The starting design was a 65-residue minibinder whose two helices lay against a largely helical face of its target, a TrmB N-terminal domain-containing transcription regulator from Methanosarcina.

Target sequence: MTLKIIDNLQKLGFTENEAKIYSVLVCLKKANAREIFEASGVPRSKIYKVLRRMEEKGYVQIIDGQPTCYRAKEPEELISRIRDDLILSLAETSSELKVLSLECGACDVGNSSRYHGKVRRLVWA

Starting binder sequence: SVEFYKMLIRIIKRMMRQARRMMKRIRRSGDGSSRAKMRMRAMKRIMKFLKRILKRFKILKKKAQ

Predicted structure:
Amino acid sequence: MTLKIIDNLQKLGFTENEAKIYSVLVCLKKANAREIFEASGVPRSKIYKVLRRMEEKGYVQIIDGQPTCYRAKEPEELISRIRDDLILSLAETSSELKVLSLECGACDVGNSSRYHGKVRRLVWA
Amino acid sequence: SVEFYKMLIRIIKRMMRQARRMMKRIRRSGDGSSRAKMRMRAMKRIMKFLKRILKRFKILKKKAQ
């Protein structure tokens, strides 16, 4: 149960400690740092550092209070965020590949135009 | 949806084929220039990234089923 979800989260880009903390928070709904430490097995010295990093990535929300509590982003929302970030990265890579392709084969794209050989002129018409 | 992820996976595979073709062209030119070497490094980095993204989209597709 827990090991399977941790492995899958790591395959999607979570560190091991992030996956452990996220899985705990999904189960507990809301928890303070002590509860997270006790349930997750992540070293106490690392808990706040990992939680801060997860909040920066949008994996958890900080709930102000005494004590400060944390809540996991809903799994469906998290998956959508991961998907959208991957799509953005893919689009950036596609643009880079197009630039490299044009530099390699500039003659293939050329300055050719069906009409009078000038693409620039068509844009201003 | 599963169909959306299938489309993305096809796009990634097409990009990988294009990258492989470009690397083949760079090797055949035998140029050895600094510019050719930089292009080869960029193509290898892109290929490594596309392989990683492909794996992650396959996971997302499986979860959507």

The binder's first helix followed the target from R83 to S101, presenting F4, Y5, L8, I12, M15, Q18 and M22. Its second helix ran back along the same stretch, from binder R39 beside target E103 to binder I59 and L60, which reached L12 near the target's N-terminus. Every structure and binding outcome described here was predicted by computation, and none was measured. Each mutant was made from the best design so far and compared with it.

## Mutant 1: I12→T

In the binder's first helix, I12 rested against target L90. With the smaller, more polar threonine in its place, predicted affinity increased, and the mutation was kept. T12 still met L90, while binder I53 gained contact with target S89 and L90. Binder Q18 and R39 lost their packing against target L97 and E103, respectively. A smaller side chain may have let the helices settle differently.

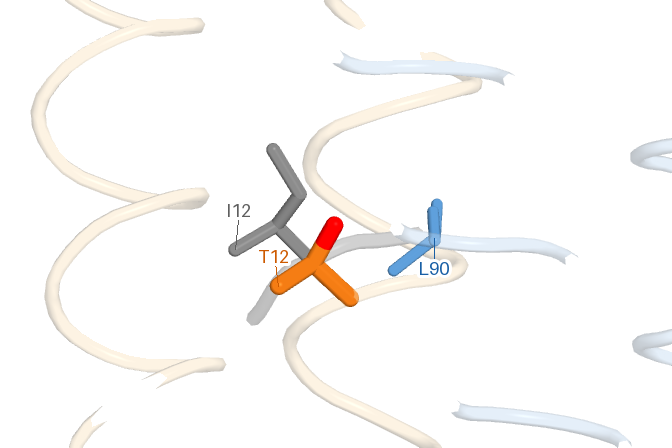
Binder I12→T beside target L90, with the old side chain gray, the new one orange and target residues blue. Each close-up shows one of several predicted models, with close polar atoms joined by dashes; the discussion ignores those that don't recur across predictions.

## Mutant 2: F49→R

Arginine replaced F49, a second-helix residue that lay against target S89. Computed binding went up, and this mutant became the best design so far. R49 formed a hydrogen bond to target T93 and a salt bridge with E96. The gain may have come from those bonds or simply from removing an aromatic ring from polar surroundings.

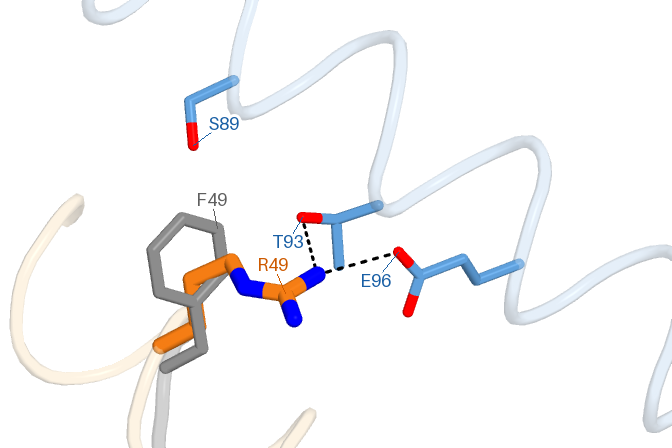
Binder F49→R with target S89, T93 and E96.

## Mutant 3: R49→N

The binder's new arginine, bonded to target T93 and E96, was exchanged for the shorter, neutral asparagine. Predicted affinity was about the same, and R49 stayed. N49 preserved the hydrogen bond to T93, while binder R45 took over the salt bridge with E96 and binder R52 hydrogen-bonded to target S89. These neighbors may have made up for the missing charge.

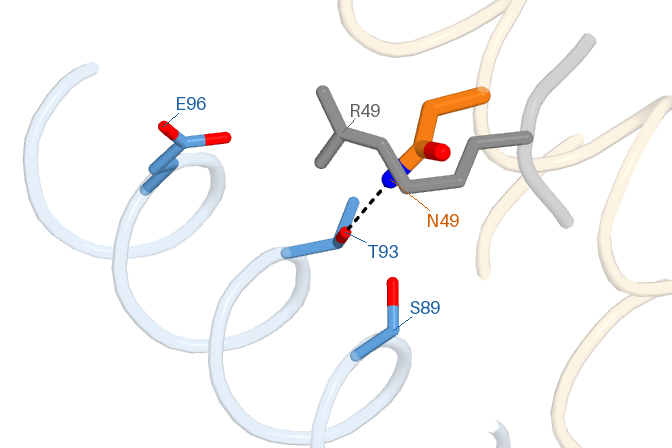
Binder R49→N with target S89, T93 and E96.

## Mutant 4: R25→A

Binder R25, late in the first helix, only grazed target C104. Trimming it to alanine left computed binding essentially unchanged, and the mutation was not kept. A25 had no lasting contact with the target, which suggested that the arginine's light touch had contributed little.

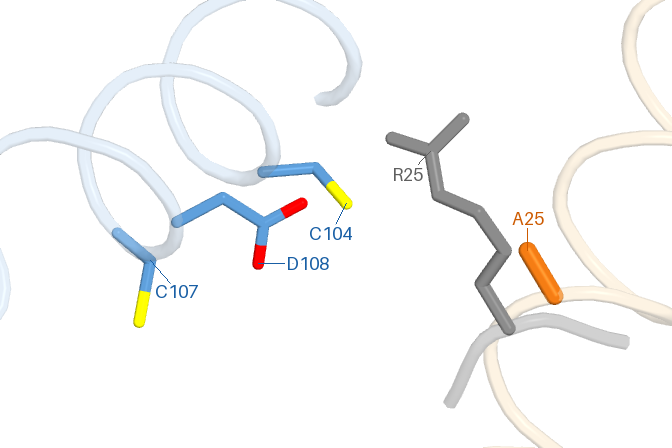
Binder R25→A with target C104, C107 and D108.

## Mutant 5: F57→K

Lysine was substituted for F57, which sat in the binder's second helix against target L86 and I87. By the model, this mutant was far less likely to bind, and F57 was retained. The binder could no longer be placed reliably, so no new contacts could be read. Putting a charge where a ring had covered hydrophobic side chains was the probable cause.

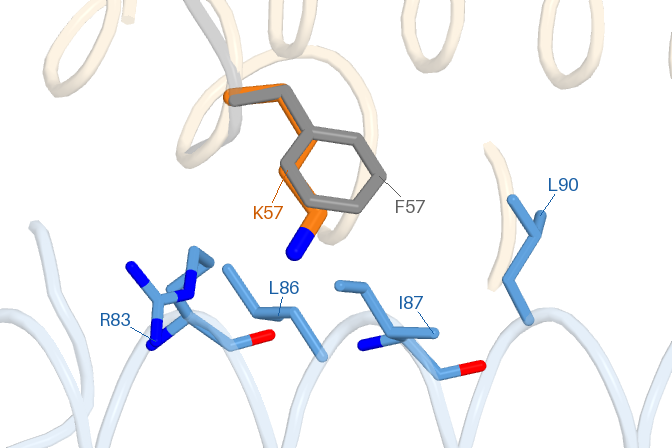
Binder F57→K, laid onto the earlier design's pose, with target R83, L86, I87 and L90.

## Mutant 6: I11→F

I11, in the binder's first helix, made only glancing contact with target L90 and was enlarged to phenylalanine. Predicted affinity held level, so isoleucine remained. The ring did lie more fully against L90, but extra contact with a residue the binder already covered apparently added little.

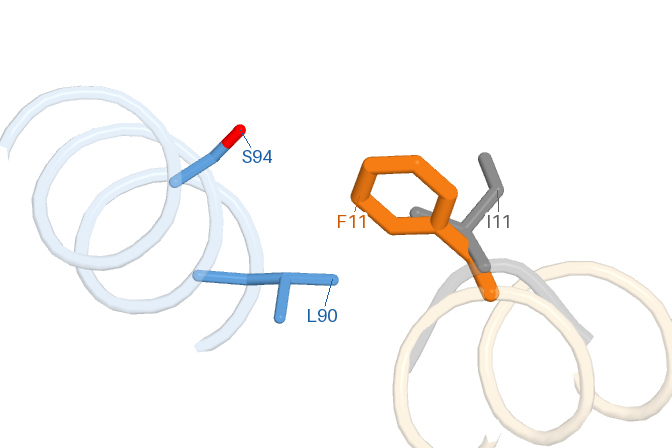
Binder I11→F with target L90 and S94.

## Mutant 7: M22→Y

The first-helix residue M22 lay across target L97, L100 and S101 before it was changed to tyrosine. The mutant was expected to be neither a stronger nor a weaker binder and was set aside. Y22 kept only the contact with S101. The contacts did not explain why leaving the leucines carried no evident cost.

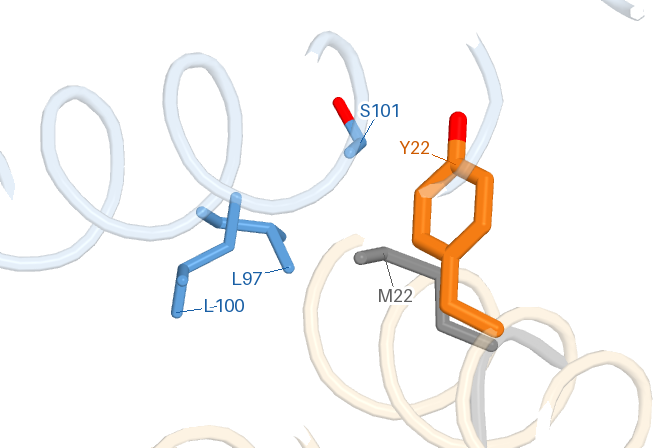
Binder M22→Y with target L97, L100 and S101.

## Mutant 8: R56→I

In the binder's second helix, R56 donated a hydrogen bond to the backbone of target K11 and leaned on target L12 and L86. When it became isoleucine, computed binding went down, and the mutation was dropped. I56 still met the leucines but could not form the hydrogen bond, a plausible reason for the decline. Elsewhere, binder F57 lost contact with target I87, and binder I46 gained contact with target T93.

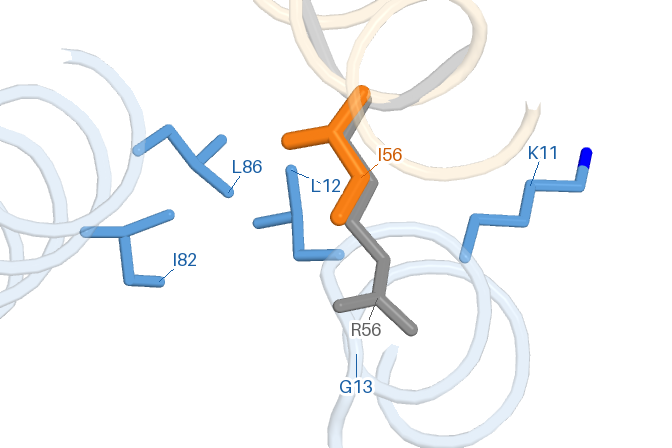
Binder R56→I with target K11, L12, G13, I82 and L86.

## Mutant 9: K24→R

K24, a first-helix residue without any persistent target contact, was replaced by arginine. The model found the mutant about as likely to bind, and lysine stayed. R24 did not engage the target either, consistent with a charge-preserving exchange away from the interface.

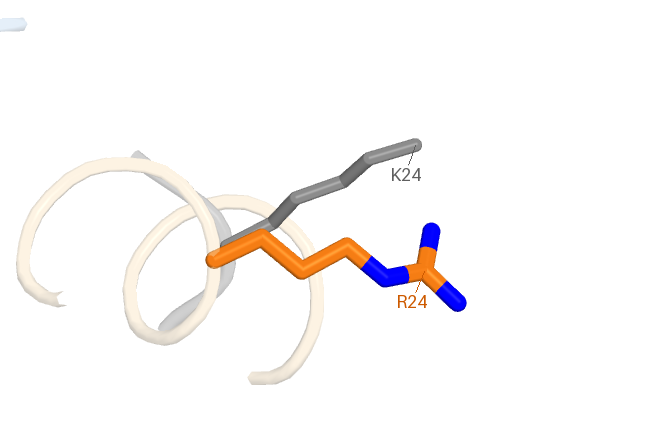
Binder K24→R, with no target residue near enough to be drawn.

## Mutant 10: I46→K

Binder I46, in the second helix, nestled against target E96 and L97 and was mutated to lysine. Predicted affinity decreased sharply, so isoleucine was retained. The binder adopted a different pose, in which K46 had no stable partner on the target. Although a nearby glutamate might seem to invite lysine, this site probably needed a nonpolar side chain against L97.

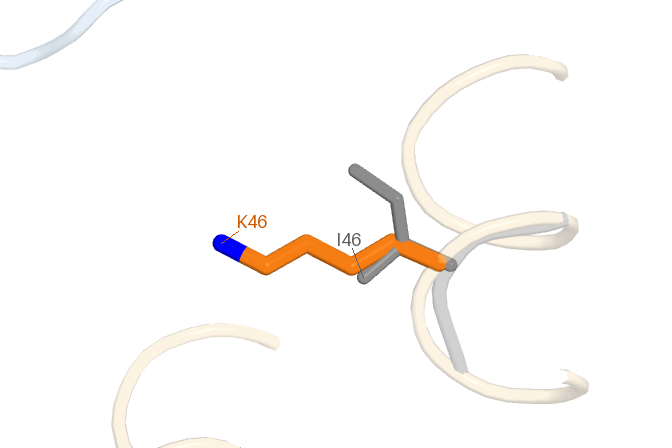
Binder I46→K, with the old binder laid onto the new pose and no target residue near enough to be drawn.

## Mutant 11: R56→N

Asparagine took the place of binder R56, which touched target L12 and L86 and bonded to the backbone of target K11. The result was expected to be a weaker binder and was not carried forward. N56 stayed against the leucines without making the hydrogen bond. Its amide can donate such bonds, but was presumably too short to reach.

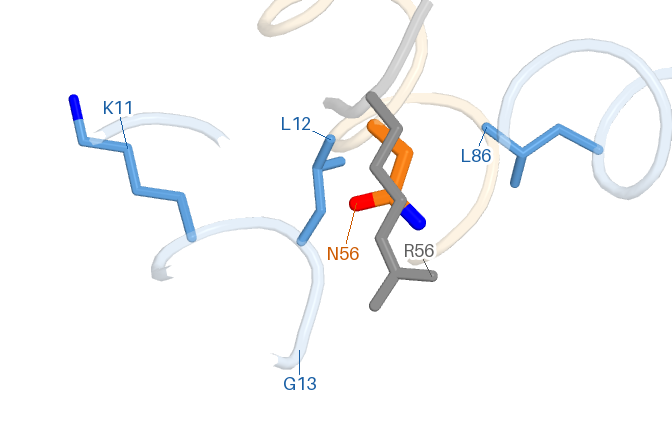
Binder R56→N with target K11, L12, G13 and L86.

## Mutant 12: R25→N

Binder R25, with its faint contact to target C104, was next changed to asparagine. Computed binding hardly moved, and arginine remained. N25 made no sustained contact, while the distant binder residue I59 picked up target N8. As with alanine, the result suggested that position 25 mattered little.

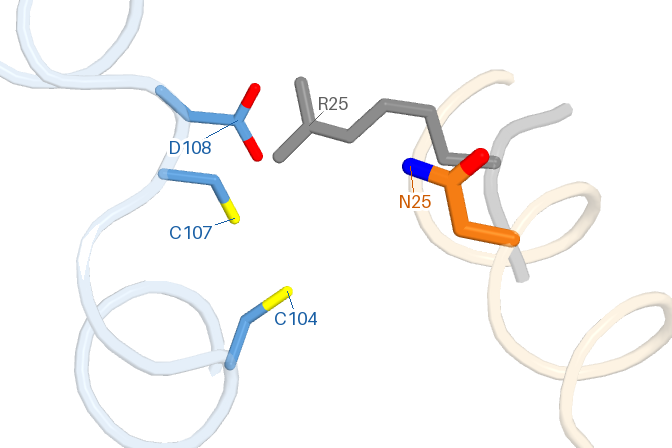
Binder R25→N with target C104, C107 and D108.

## Mutant 13: R56→Y

Tyrosine was tried in place of binder R56, which spanned target L12, L86 and the K11 backbone. Predicted affinity decreased, and R56 was again retained. Y56 touched only L86. Aliphatic, small polar and aromatic replacements had all lost the backbone hydrogen bond, supporting the inference that arginine's long, flexible reach and donor group suited this site.

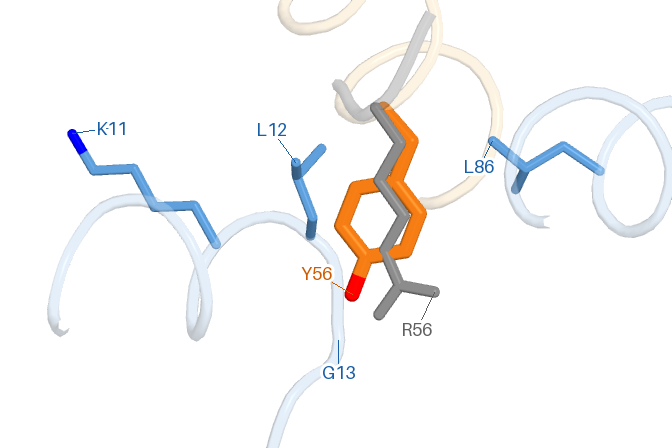
Binder R56→Y with target K11, L12, G13 and L86.

## Mutant 14: K63→L

Near the end of the binder's second helix, K63 brushed target N8, L12 and I79. Leucine at this position made the design more likely to bind, by the model, and it joined T12 and R49 in the best design so far. L63 settled against target K4 and I5. Binder I59 gained contact with target N8, while binder F4 lost contact with target R83. Leucine probably extended the hydrophobic interface and may also have relieved repulsion near target K4.

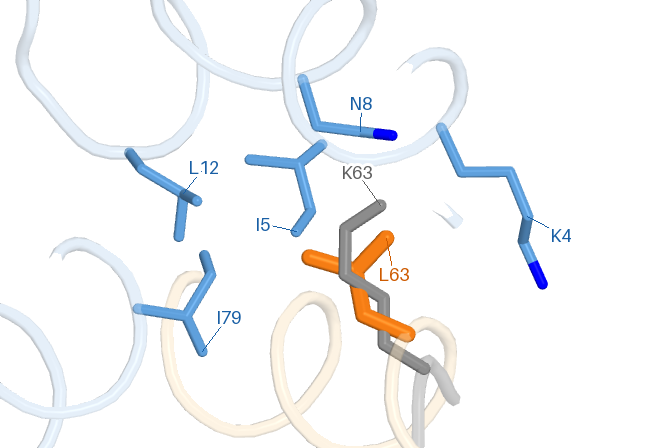
Binder K63→L with target K4, I5, N8, L12 and I79.

## Mutant 15: F57→V

Binder F57, whose ring covered target L86 and I87, was reduced to valine. Computed binding went down, and the mutation was discarded. V57 scarcely reached L86, and in the binder's first helix L8 and T12 lost their respective contacts with target I87 and L90. Together with the lysine mutant, this suggested that position 57 needed bulk as well as hydrophobicity.

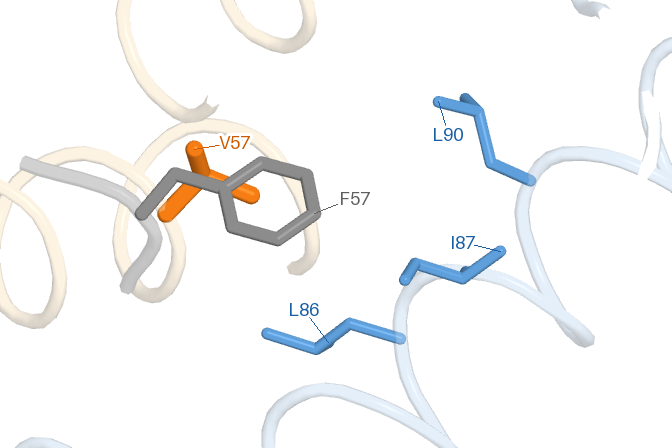
Binder F57→V with target L86, I87 and L90.

## Mutant 16: I59→F

Phenylalanine replaced the second-helix residue I59, which contacted target N8, K11 and L12. The model rated this mutant less likely to bind, so I59 stayed. F59 met the same residues, while binder F4 regained target R83 and binder A42 lost target L100. The local contacts did not explain the decline, although the larger ring may have shifted the binder's seating.

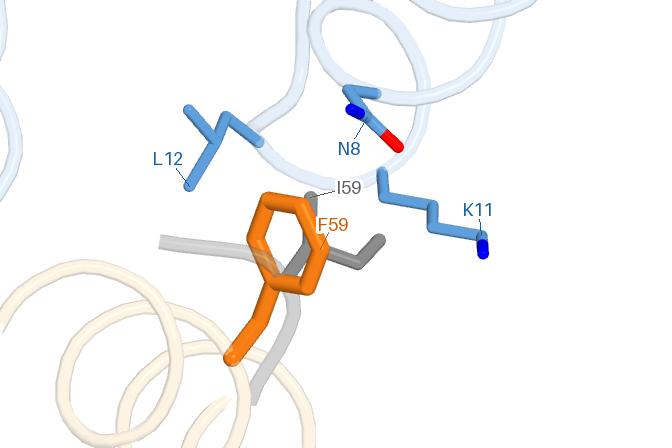
Binder I59→F with target N8, K11 and L12.

## Mutant 17: R49→T

Binder R49, hydrogen-bonded to target T93 and paired with E96, was changed to threonine. There was no clear change in predicted affinity, and arginine was kept. T49 only skimmed target S89 and T93, but binder R45 again formed a salt bridge with E96, possibly compensating.

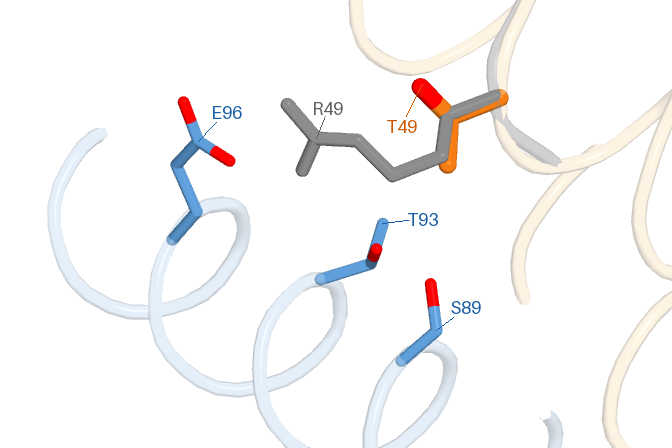
Binder R49→T with target S89, T93 and E96.

## Mutant 18: R49→L

The same binder arginine, with its polar links to target T93 and E96, was replaced by nonpolar leucine. Computed binding stayed about level, and the mutation was not adopted. L49 lightly touched T93, and binder R45 paired with E96. Since asparagine, threonine and leucine all matched arginine, the earlier gain here probably owed more to removing phenylalanine than to any particular new bond.

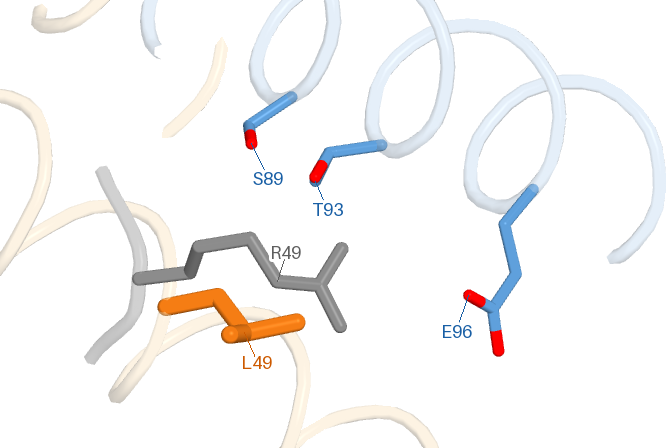
Binder R49→L with target S89, T93 and E96.

## Mutant 19: R39→K

Early in the binder's second helix, R39 made marginal contact with target L100, E103, C104 and C107. With lysine there, the design was expected to bind about equally well, and R39 remained. K39 grazed only L100 and C104, and binder M43 lost contact with L100. This end of the interface seemed to tolerate small rearrangements.

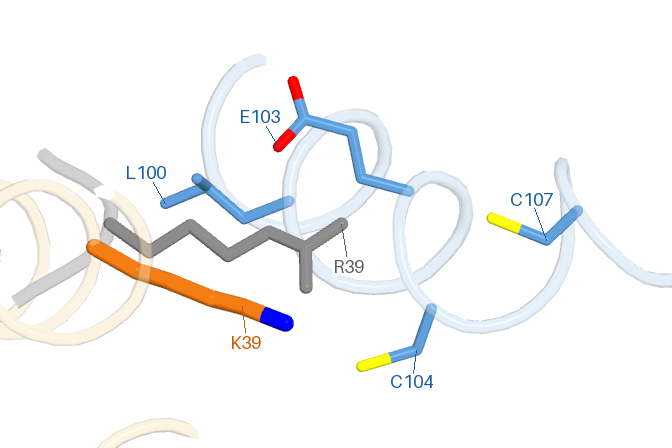
Binder R39→K with target L100, E103, C104 and C107.

## The final design and the target's preferences

The best design overall carried I12→T, F49→R and K63→L. It was expected to be a far stronger binder than the starting design, and its interface was predicted with confidence.

Final binder sequence: SVEFYKMLIRITKRMMRQARRMMKRIRRSGDGSSRAKMRMRAMKRIMKRLKRILKRFKILKKLAQ

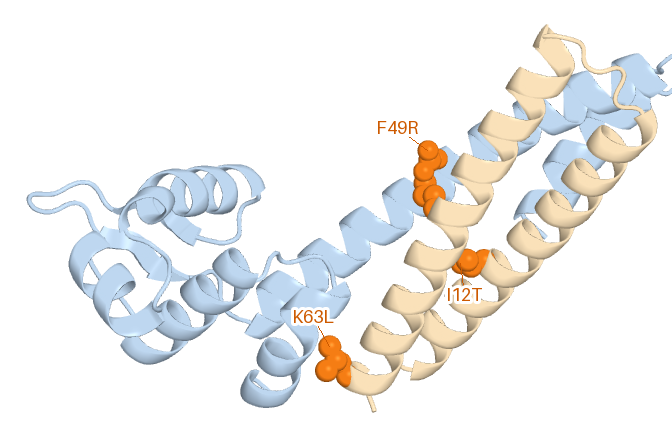
The final complex, with the target pale blue, the binder pale orange and side chains that differ from the start as orange spheres.

The predictions favored a mostly hydrophobic binder face along target L86, I87, L90, L97 and L100. Binder F4, Y5, L8, M15, A42, M43, L50, I53 and L60 lined the interface but were never varied. Among tested binder positions, the strongest preferences were for a nonpolar side chain at 46 and a large hydrophobic ring at 57. Arginine was preferred at 56, perhaps for reaching the target's K11 backbone, although that hydrogen bond was not evident in the final complex. Leucine at 63 extended the interface to target K4 and I5, threonine outperformed isoleucine at binder position 12, and position 49 accepted several nonaromatic residues. The mutations tried at binder positions 11, 22, 24, 25 and 39 made little difference.

The predictions weighed most heavily against lysine at binder positions 46 and 57. They also disfavored shrinking F57 to valine, replacing R56, and placing phenylalanine at 49 or 59.